A serine at the start of a helix marks this site on acyl carrier protein, and it is the conserved residue that carries the protein's phosphopantetheine arm.

Target sequence: MPLPQEGATRAAGNAPQARRPRHHHSPRFAFSGEFPIASRPNRSSRHDKDNSLSSTFDRVADIIAETSEIDRAEITPESHTIDDLGIDSLDFLDIVFAIDKEFGIKIPLEKWTQAVNDGEAPTEEYFVLKNLCAKIDELRAAKAG

Starting design, a 77-residue minibinder: QSRRSRRRRDREMFLRMNSLFINIKPKYYNGELSVEELAEILKGLSEEEREFLLKLAEYDDPEVAEMVREALERLRQ

Backbone model:
Amino acid sequence: MPLPQEGATRAAGNAPQARRPRHHHSPRFAFSGEFPIASRPNRSSRHDKDNSLSSTFDRVADIIAETSEIDRAEITPESHTIDDLGIDSLDFLDIVFAIDKEFGIKIPLEKWTQAVNDGEAPTEEYFVLKNLCAKIDELRAAKAG
Amino acid sequence: QSRRSRRRRDREMFLRMNSLFINIKPKYYNGELSVEELAEILKGLSEEEREFLLKLAEYDDPEVAEMVREALERLRQ
């Protein structure tokens, strides 16, 4: 059926109640702020996961695949999140939020945007995944120290 | 229709909306931006742009986010 099943939408009714009729349990599952690790496989890939080789890229790529329904196999370190993967601006923000949670950091979108606007960095420094991951690693190191 | 045009527009929107937030935030803290002035700014934005700005503010600064929500509410009244 056509349009109403963009029904994804619909809940249709919005009952007032005390008051959130329609939040499905809300905030928790819109992003998994609490447990990127909950089901971490312990052994099957342990050598890849136990050391930092479960690299920043792999963790970011998993987030992107989950958030944007992009096939994990299409995501490479050279991928441009918007130009190559087609992630829209709102989804990119959700990915940024998930990255912060996954790595315990705060991505400084303000500073990155200023650097681009001032001509100090090209947008590829932030939108191409290998570069984004290098920035994430810098943020992780700065927070630890 | 063209995927390249859409993707270019998304890059440009992302940067433009972040730049807008960069301009709003210090004005909020300096007392140089009222809810009414913010509502006028938001009036010129699309629904997608308004949603982006609110998400960005909620991510970055809950106090600014509250002002954004208040301004959005003024537009709907």

Every structure and effect described here came from computational prediction, and none was measured.

That serine, target S89, lay between the binder's helix 1 and helix 3, with hydrophobic and acidic target residues around it. Each variant was made from, and compared with, the best design so far, called the parent.

## Variant 1: Along helix 1

L15M/N18E/K25R weakened predicted binding, and the starting design stayed the parent. Binder M15 added target T113 to its contact with V116, E18 reached target L109, and R25 kept the salt bridge to target E110. Binder K55 lost touch with target F97. Placing a carboxylate against the hydrophobic L109 may have been costly, but the swaps were not tested separately.

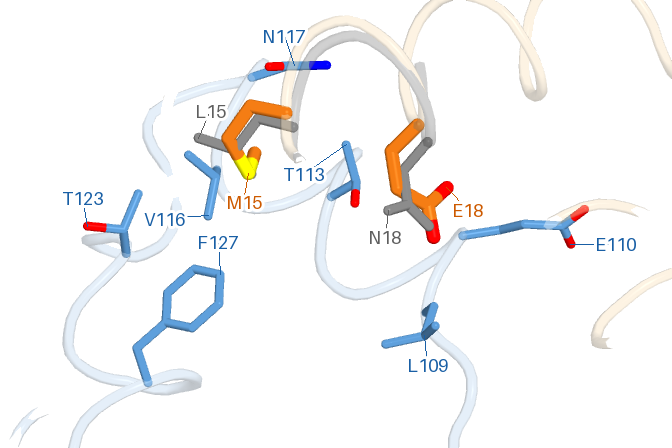
L15M and N18E near target L109, T113 and V116, with old side chains in gray, new ones in orange and target residues in blue. Here and below, any dashes link polar atoms that lie close in one sampled model; some don't hold up in repeat predictions, and the text doesn't count them.

## Variant 2: Positions 7 and 19

Predicted binding under R7K/S19A was impaired, and the pair was dropped. Binder K7 kept arginine's hydrogen bond to the target D83 backbone but no longer lay against I82 and G86. Binder A19, lacking a hydroxyl, gave up the hydrogen bond to target N117, and nearby I22 lost target T113. This loosening around position 19 plausibly contributed, although the lysine could have shared the blame.

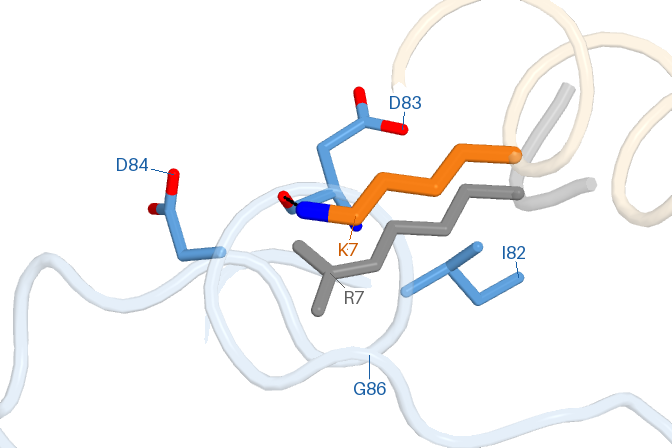
R7K beside target I82, D83, D84 and G86.

## Variant 3: Positions 30 and 60

The predicted outcome for N30A/D60Y, set against the parent, was a large gain. Binder D60 had sat close to target E110, acid beside acid. Tyrosine removed that pairing, rested against target K106, I107 and L109, and hydrogen-bonded to the I107 backbone. Binder M13 and E48 also picked up target S89 and L90, respectively. Position 30 had no lasting contact before or after, so Y60 was the likelier source of the gain. Both swaps were carried forward in the new parent.

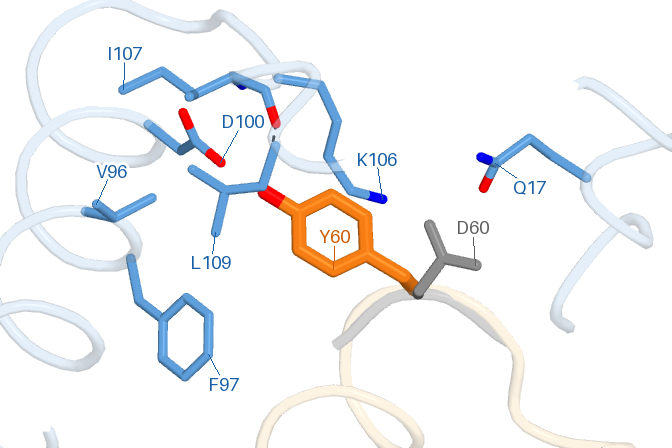
D60Y with target K106, I107 and L109, the old binder overlaid on the new pose.

## Variant 4: Two aromatics and helix 4

With F14H/Y59F/E63N, the parent remained by far the better binder in the prediction. The variant could not be placed reliably on the target, so it offered no new contacts to read. In the parent, F14 sat among target S89, F92, L109 and F127, Y59 hydrogen-bonded to target D100, and E63 made no consistent contact. A polar histidine in the largely hydrophobic seat of F14 was a reasonable suspect, though an unproven one.

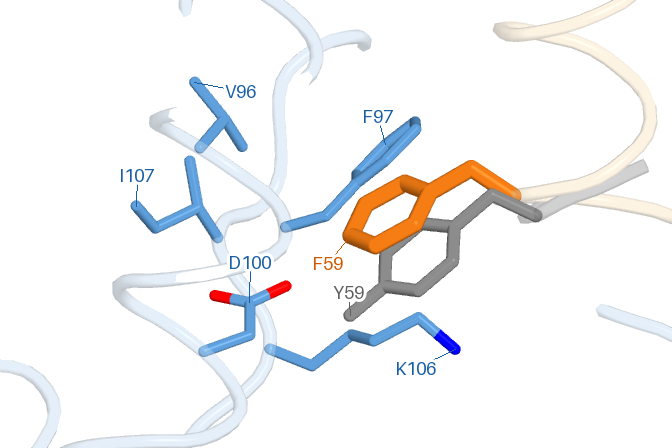
Y59F near target F97, D100 and K106, the variant overlaid on the parent's pose.

## Variant 5: Two conservative swaps

K25R/Y60F sharply weakened modelled binding and was set aside. Binder R25 preserved the salt bridge to target E110. F60 still met target K106 and L109 but lost both its packing and its hydrogen bond with I107, while binder M13 left target S89. This suggested that the tyrosine hydroxyl anchored the ring to the target backbone, although a cost from K25R could not be excluded.

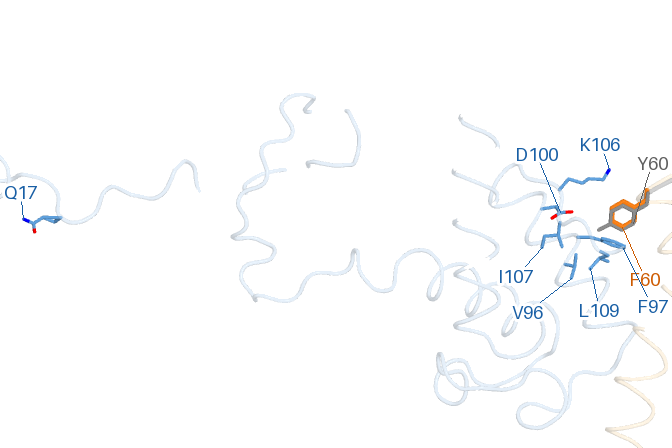
Y60F with target K106, I107 and L109.

## Variant 6: Larger rings and a shorter acid

Computed binding under I22F/E51D/Y59W was impaired, so the parent stood. Binder F22 traded target T113 for L109, and the shorter D51 hardly reached target L90. W59 kept target F97 and the hydrogen bond to D100 but exchanged K106 for K101. The binder shifted, breaking the K25 salt bridge to target E110 and the packing of Y60 against target I107. The bulkier rings may have pushed it out of register.

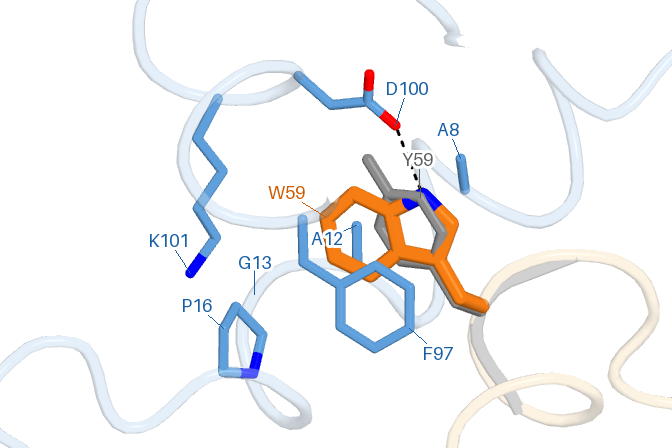
Y59W near target F97, D100 and K101, the old binder overlaid on the new pose.

## Variant 7: Charges at 23 and 51

Against the parent, the predicted result of N23E/E51K was a wash, and neither swap was kept. Binder position 23 stayed out of steady contact. K51 lay against target L90 as the glutamate had, and binder K55 gained contacts with target L93 and F97. Tolerance of a charge reversal suggested that L90 met the aliphatic stem of residue 51 and cared little about its tip.

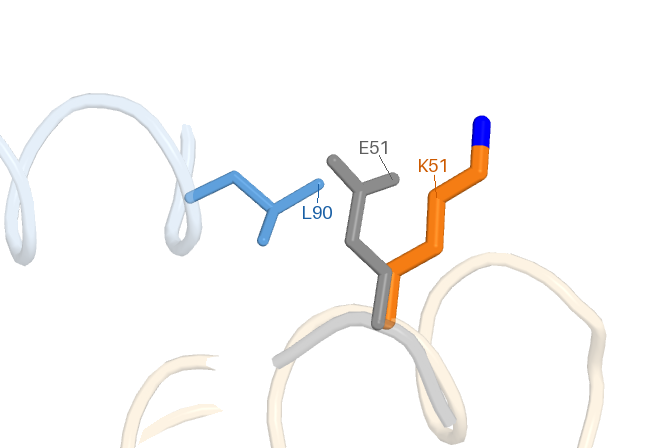
E51K beside target L90.

## Variant 8: Positions 10, 59 and 60

D10E/Y59M/Y60D left the parent much the better predicted binder and was discarded. Binder E10 added hydrogen bonding to target S89. M59 lost the bond to target D100 but lay along L93, V96 and F97, and the pose moved. D60 surrendered the tyrosine's hold on target K106, I107 and L109 and put a negative charge back beside E110, which was probably the main cost.

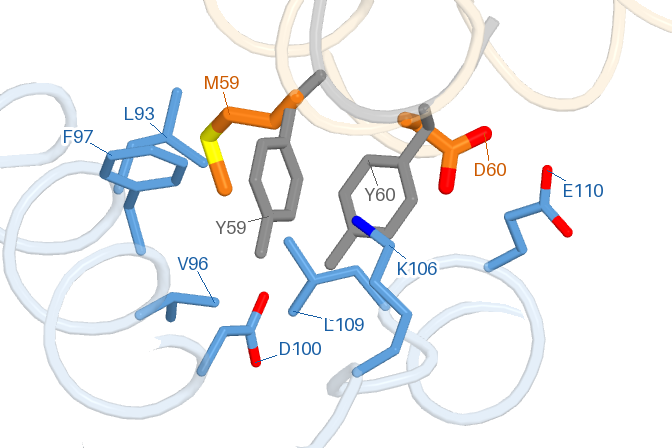
Y59M and Y60D with target L93, V96, F97, K106 and E110.

## Variant 9: Two aspartates and a lysine

R7D/R16K/F52D greatly weakened predicted binding and went no further. No dependable arrangement of the complex emerged, leaving only the parent's contacts as a guide. There, R7 had hydrogen-bonded to the backbone of target D83 and D84, F52 had covered target S89, L90 and L93, and R16 had no regular partner. Aspartate could have been repelled by the acids near position 7, and would have been expensive to bury against the leucines near position 52.

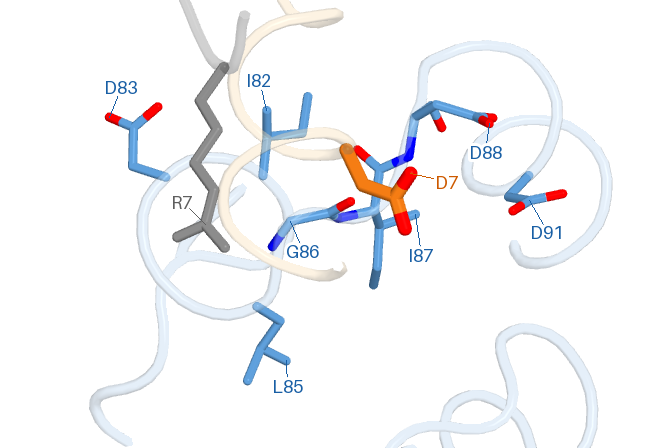
R7D near target I82, D83, G86 and D88, the variant overlaid on the parent's pose.

## Variant 10: The second half of helix 1

Modelled binding under N18M/N23F/Y29E was impaired, and the parent was retained. Binder M18 added target L109 to its contact with T113, while positions 23 and 29 had no steady partners. Binder K55 gained packing, but K25 lost its salt bridge to target E110, and M13 and E48 came away from target S89 and L90. As in variant 1, a longer residue 18 reached L109 in a poorer design, which hinted at crowding without establishing it.

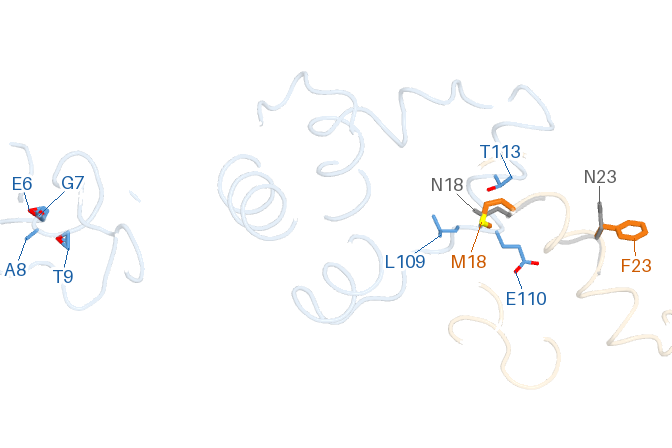
N18M and N23F with target L109, E110, T113 and the target stretch from E6 to T9.

## Variant 11: Positions 3, 51 and 52

The computed outcome for R3S/E51A/F52Y was a draw with the parent, which stayed in place. Binder Y52 covered target S89, L90 and L93 just as phenylalanine had, so this patch seemed to accept either ring. A51 only grazed L90, and position 3 remained unengaged. Changes elsewhere ran both ways: binder N18 gained a hydrogen bond to target T113, for example, while F14 lost target L109.

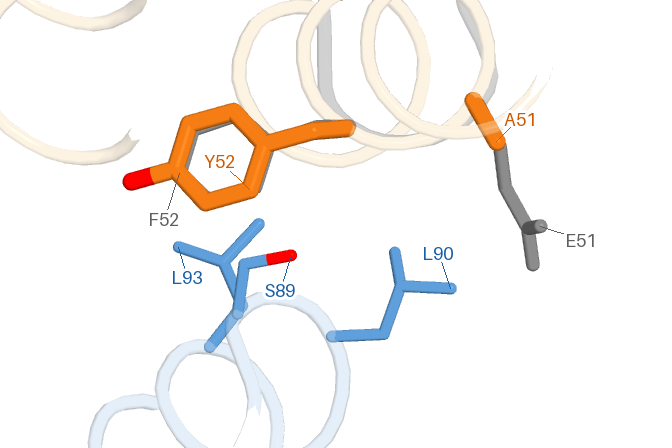
F52Y and E51A against target S89, L90 and L93.

## Variant 12: Positions 7, 10 and 18

With R7G/D10Q/N18T, the parent was outperformed in predicted binding, and this variant replaced it. Binder Q10 kept the contact with target D88 and the bond from its own backbone to S89, and added hydrogen bonds to that serine's side chain and backbone. A neutral amide also plausibly suited the neighborhood of D88 better than an acid. T18 met target T113 as asparagine had.

G7 gave up nearly all of the arginine's contacts, but the binder shifted and R3 bonded to the backbone of target D84. Binder K55 settled against target L93 and F97, while M13, E48 and Y59 each lost some packing. Q10 offered the clearest chemical explanation, but the credit belonged to the swaps as a set.

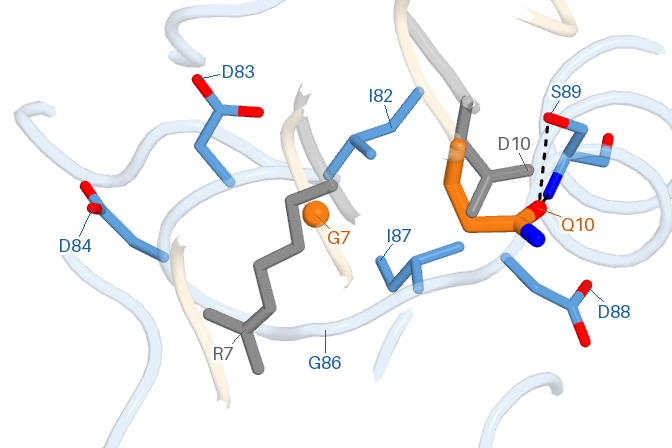
D10Q and R7G with target I82, D83, D84, D88 and S89.

## Variant 13: Positions 15, 19 and 59

L15F/S19N/Y59M left predicted binding essentially unchanged and was not adopted. Binder L15 had only brushed target T113, V116 and T123, whereas F15 pressed against them and F127. N19 maintained the hydrogen bond to target N117. M59 exchanged the bond to target D100 for wider hydrophobic contact along L93, V96 and F97, and its backbone bonded to K106. The pose moved, and binder K55 lost F97. Either the swaps were each near neutral or their effects cancelled.

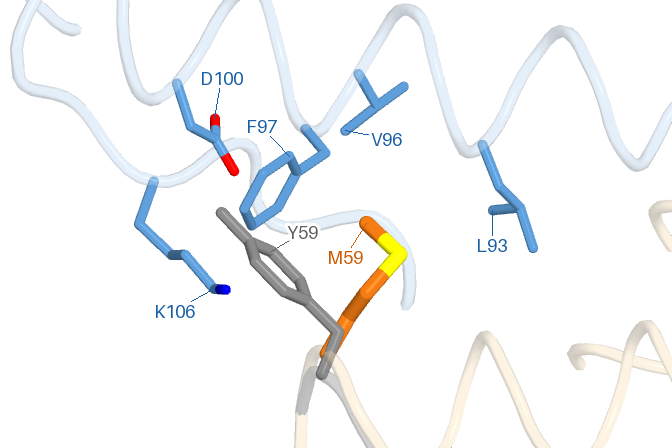
Y59M with target L93, V96, F97, D100 and K106.

## Variant 14: Positions 15 and 19 alone

Modelled binding under L15F/S19N was preserved, and the parent was kept. Binder F15 and N19 made the same contacts as in variant 13, while the pose shifted and F14 lost target S89. The fuller packing at position 15 again brought no net benefit. Since this pair fared alike with or without Y59M, the tyrosine's bond to target D100 appeared replaceable, at least in this background.

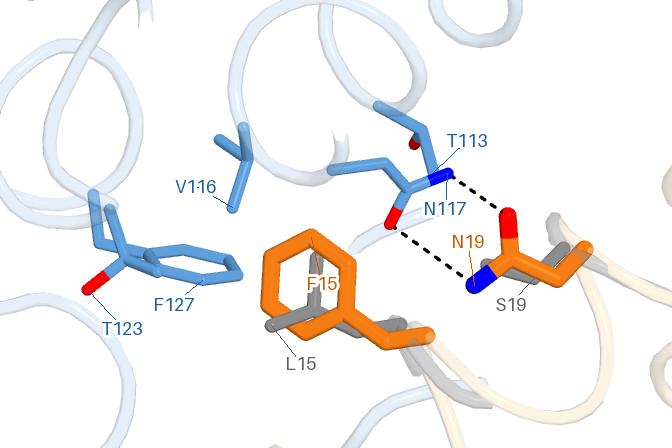
L15F and S19N with target T113, V116, N117, T123 and F127.

## Variant 15: Positions 19 and 26

Relative to the parent, S19N/P26A was a predicted wash and was not carried forward. Binder N19 again bonded to target N117, suggesting that either small polar residue served. Alanine generally suits a helix better than proline, but position 26 did not engage the target with either. Binder R11, M13 and L15 gained some packing, and K55 lost target F97.

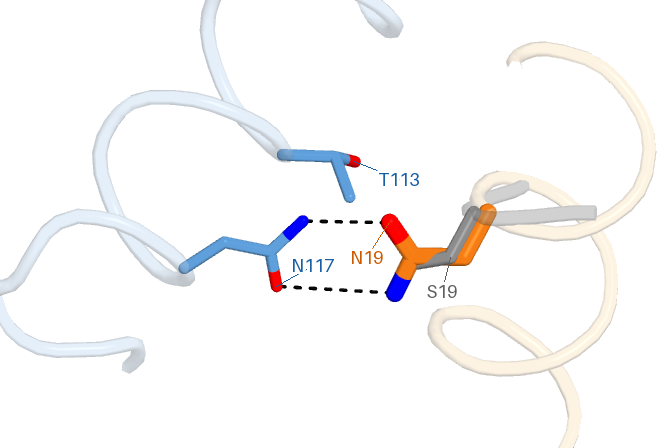
S19N beside target T113 and N117.

## Variant 16: Positions 7, 29 and 60

G7A/Y29R/Y60L left the parent the better predicted binder. Binder A7 touched target D83, but R3 lost its bond to the target D84 backbone. R29 lost only a glancing contact with target A15. L60 lay against target E110 instead of K106 and L109, and its side chain could not hydrogen-bond to I107. Losing the tyrosine was a likely cause, in line with variants 5 and 8, though the change at R3 may have added to it.

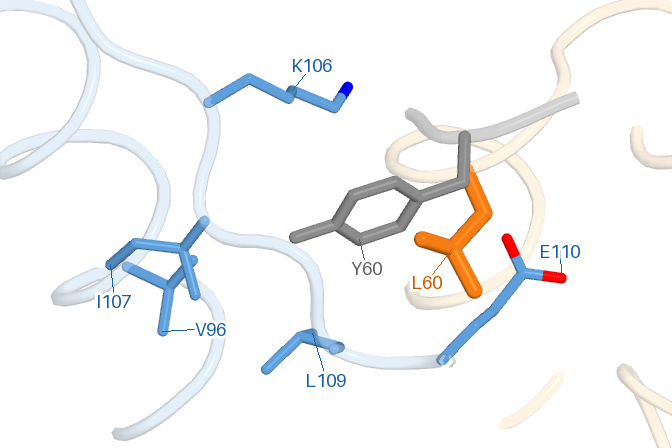
Y60L with target K106, I107, L109 and E110.

## The resulting design and what the target favored

Variant 12 was the best overall. It differed from the start by R7G/D10Q/N18T/N30A/D60Y and was predicted to bind far better, with a confidently modelled interface.

Final sequence: QSRRSRGRRQREMFLRMTSLFINIKPKYYAGELSVEELAEILKGLSEEEREFLLKLAEYYDPEVAEMVREALERLRQ

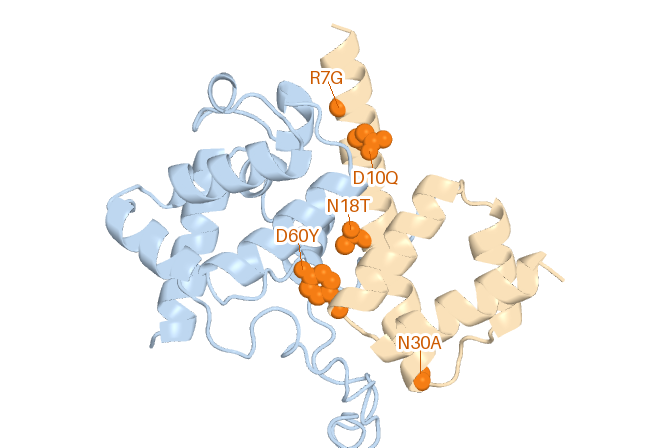
The whole final complex, with the target in pale blue, the binder in pale orange and side chains that differ from the start as orange spheres.

The predictions most clearly favored tyrosine at binder position 60, with its ring against target K106 and L109 and a hydrogen bond to the I107 backbone. Every variant that replaced it fared worse, although each carried other swaps. Elsewhere on helix 3, they accepted phenylalanine or tyrosine at 52 over target L90 and L93, and tyrosine or methionine at 59 against target F97. Binder K55, never swapped, bridged to target D94, while position 51 tolerated lysine or alanine.

On helix 1, the favored design had a neutral hydrogen-bonding residue at 10 facing target D88 and S89, and phenylalanine at 14 among target F92, L109 and F127. It had a compact residue at 18 on target T113 and a small polar one at 19 for target N117. Binder R11 and K25 formed flanking salt bridges to target D83 and E110, and glycine served at 7 with R3 reaching the target backbone.

With the caution due to swaps made in groups, the predictions argued against acids facing the target's acidic residues, polar or charged replacements for F14 and F52, long side chains at 18, arginine at 25, and added bulk at 22 and 59.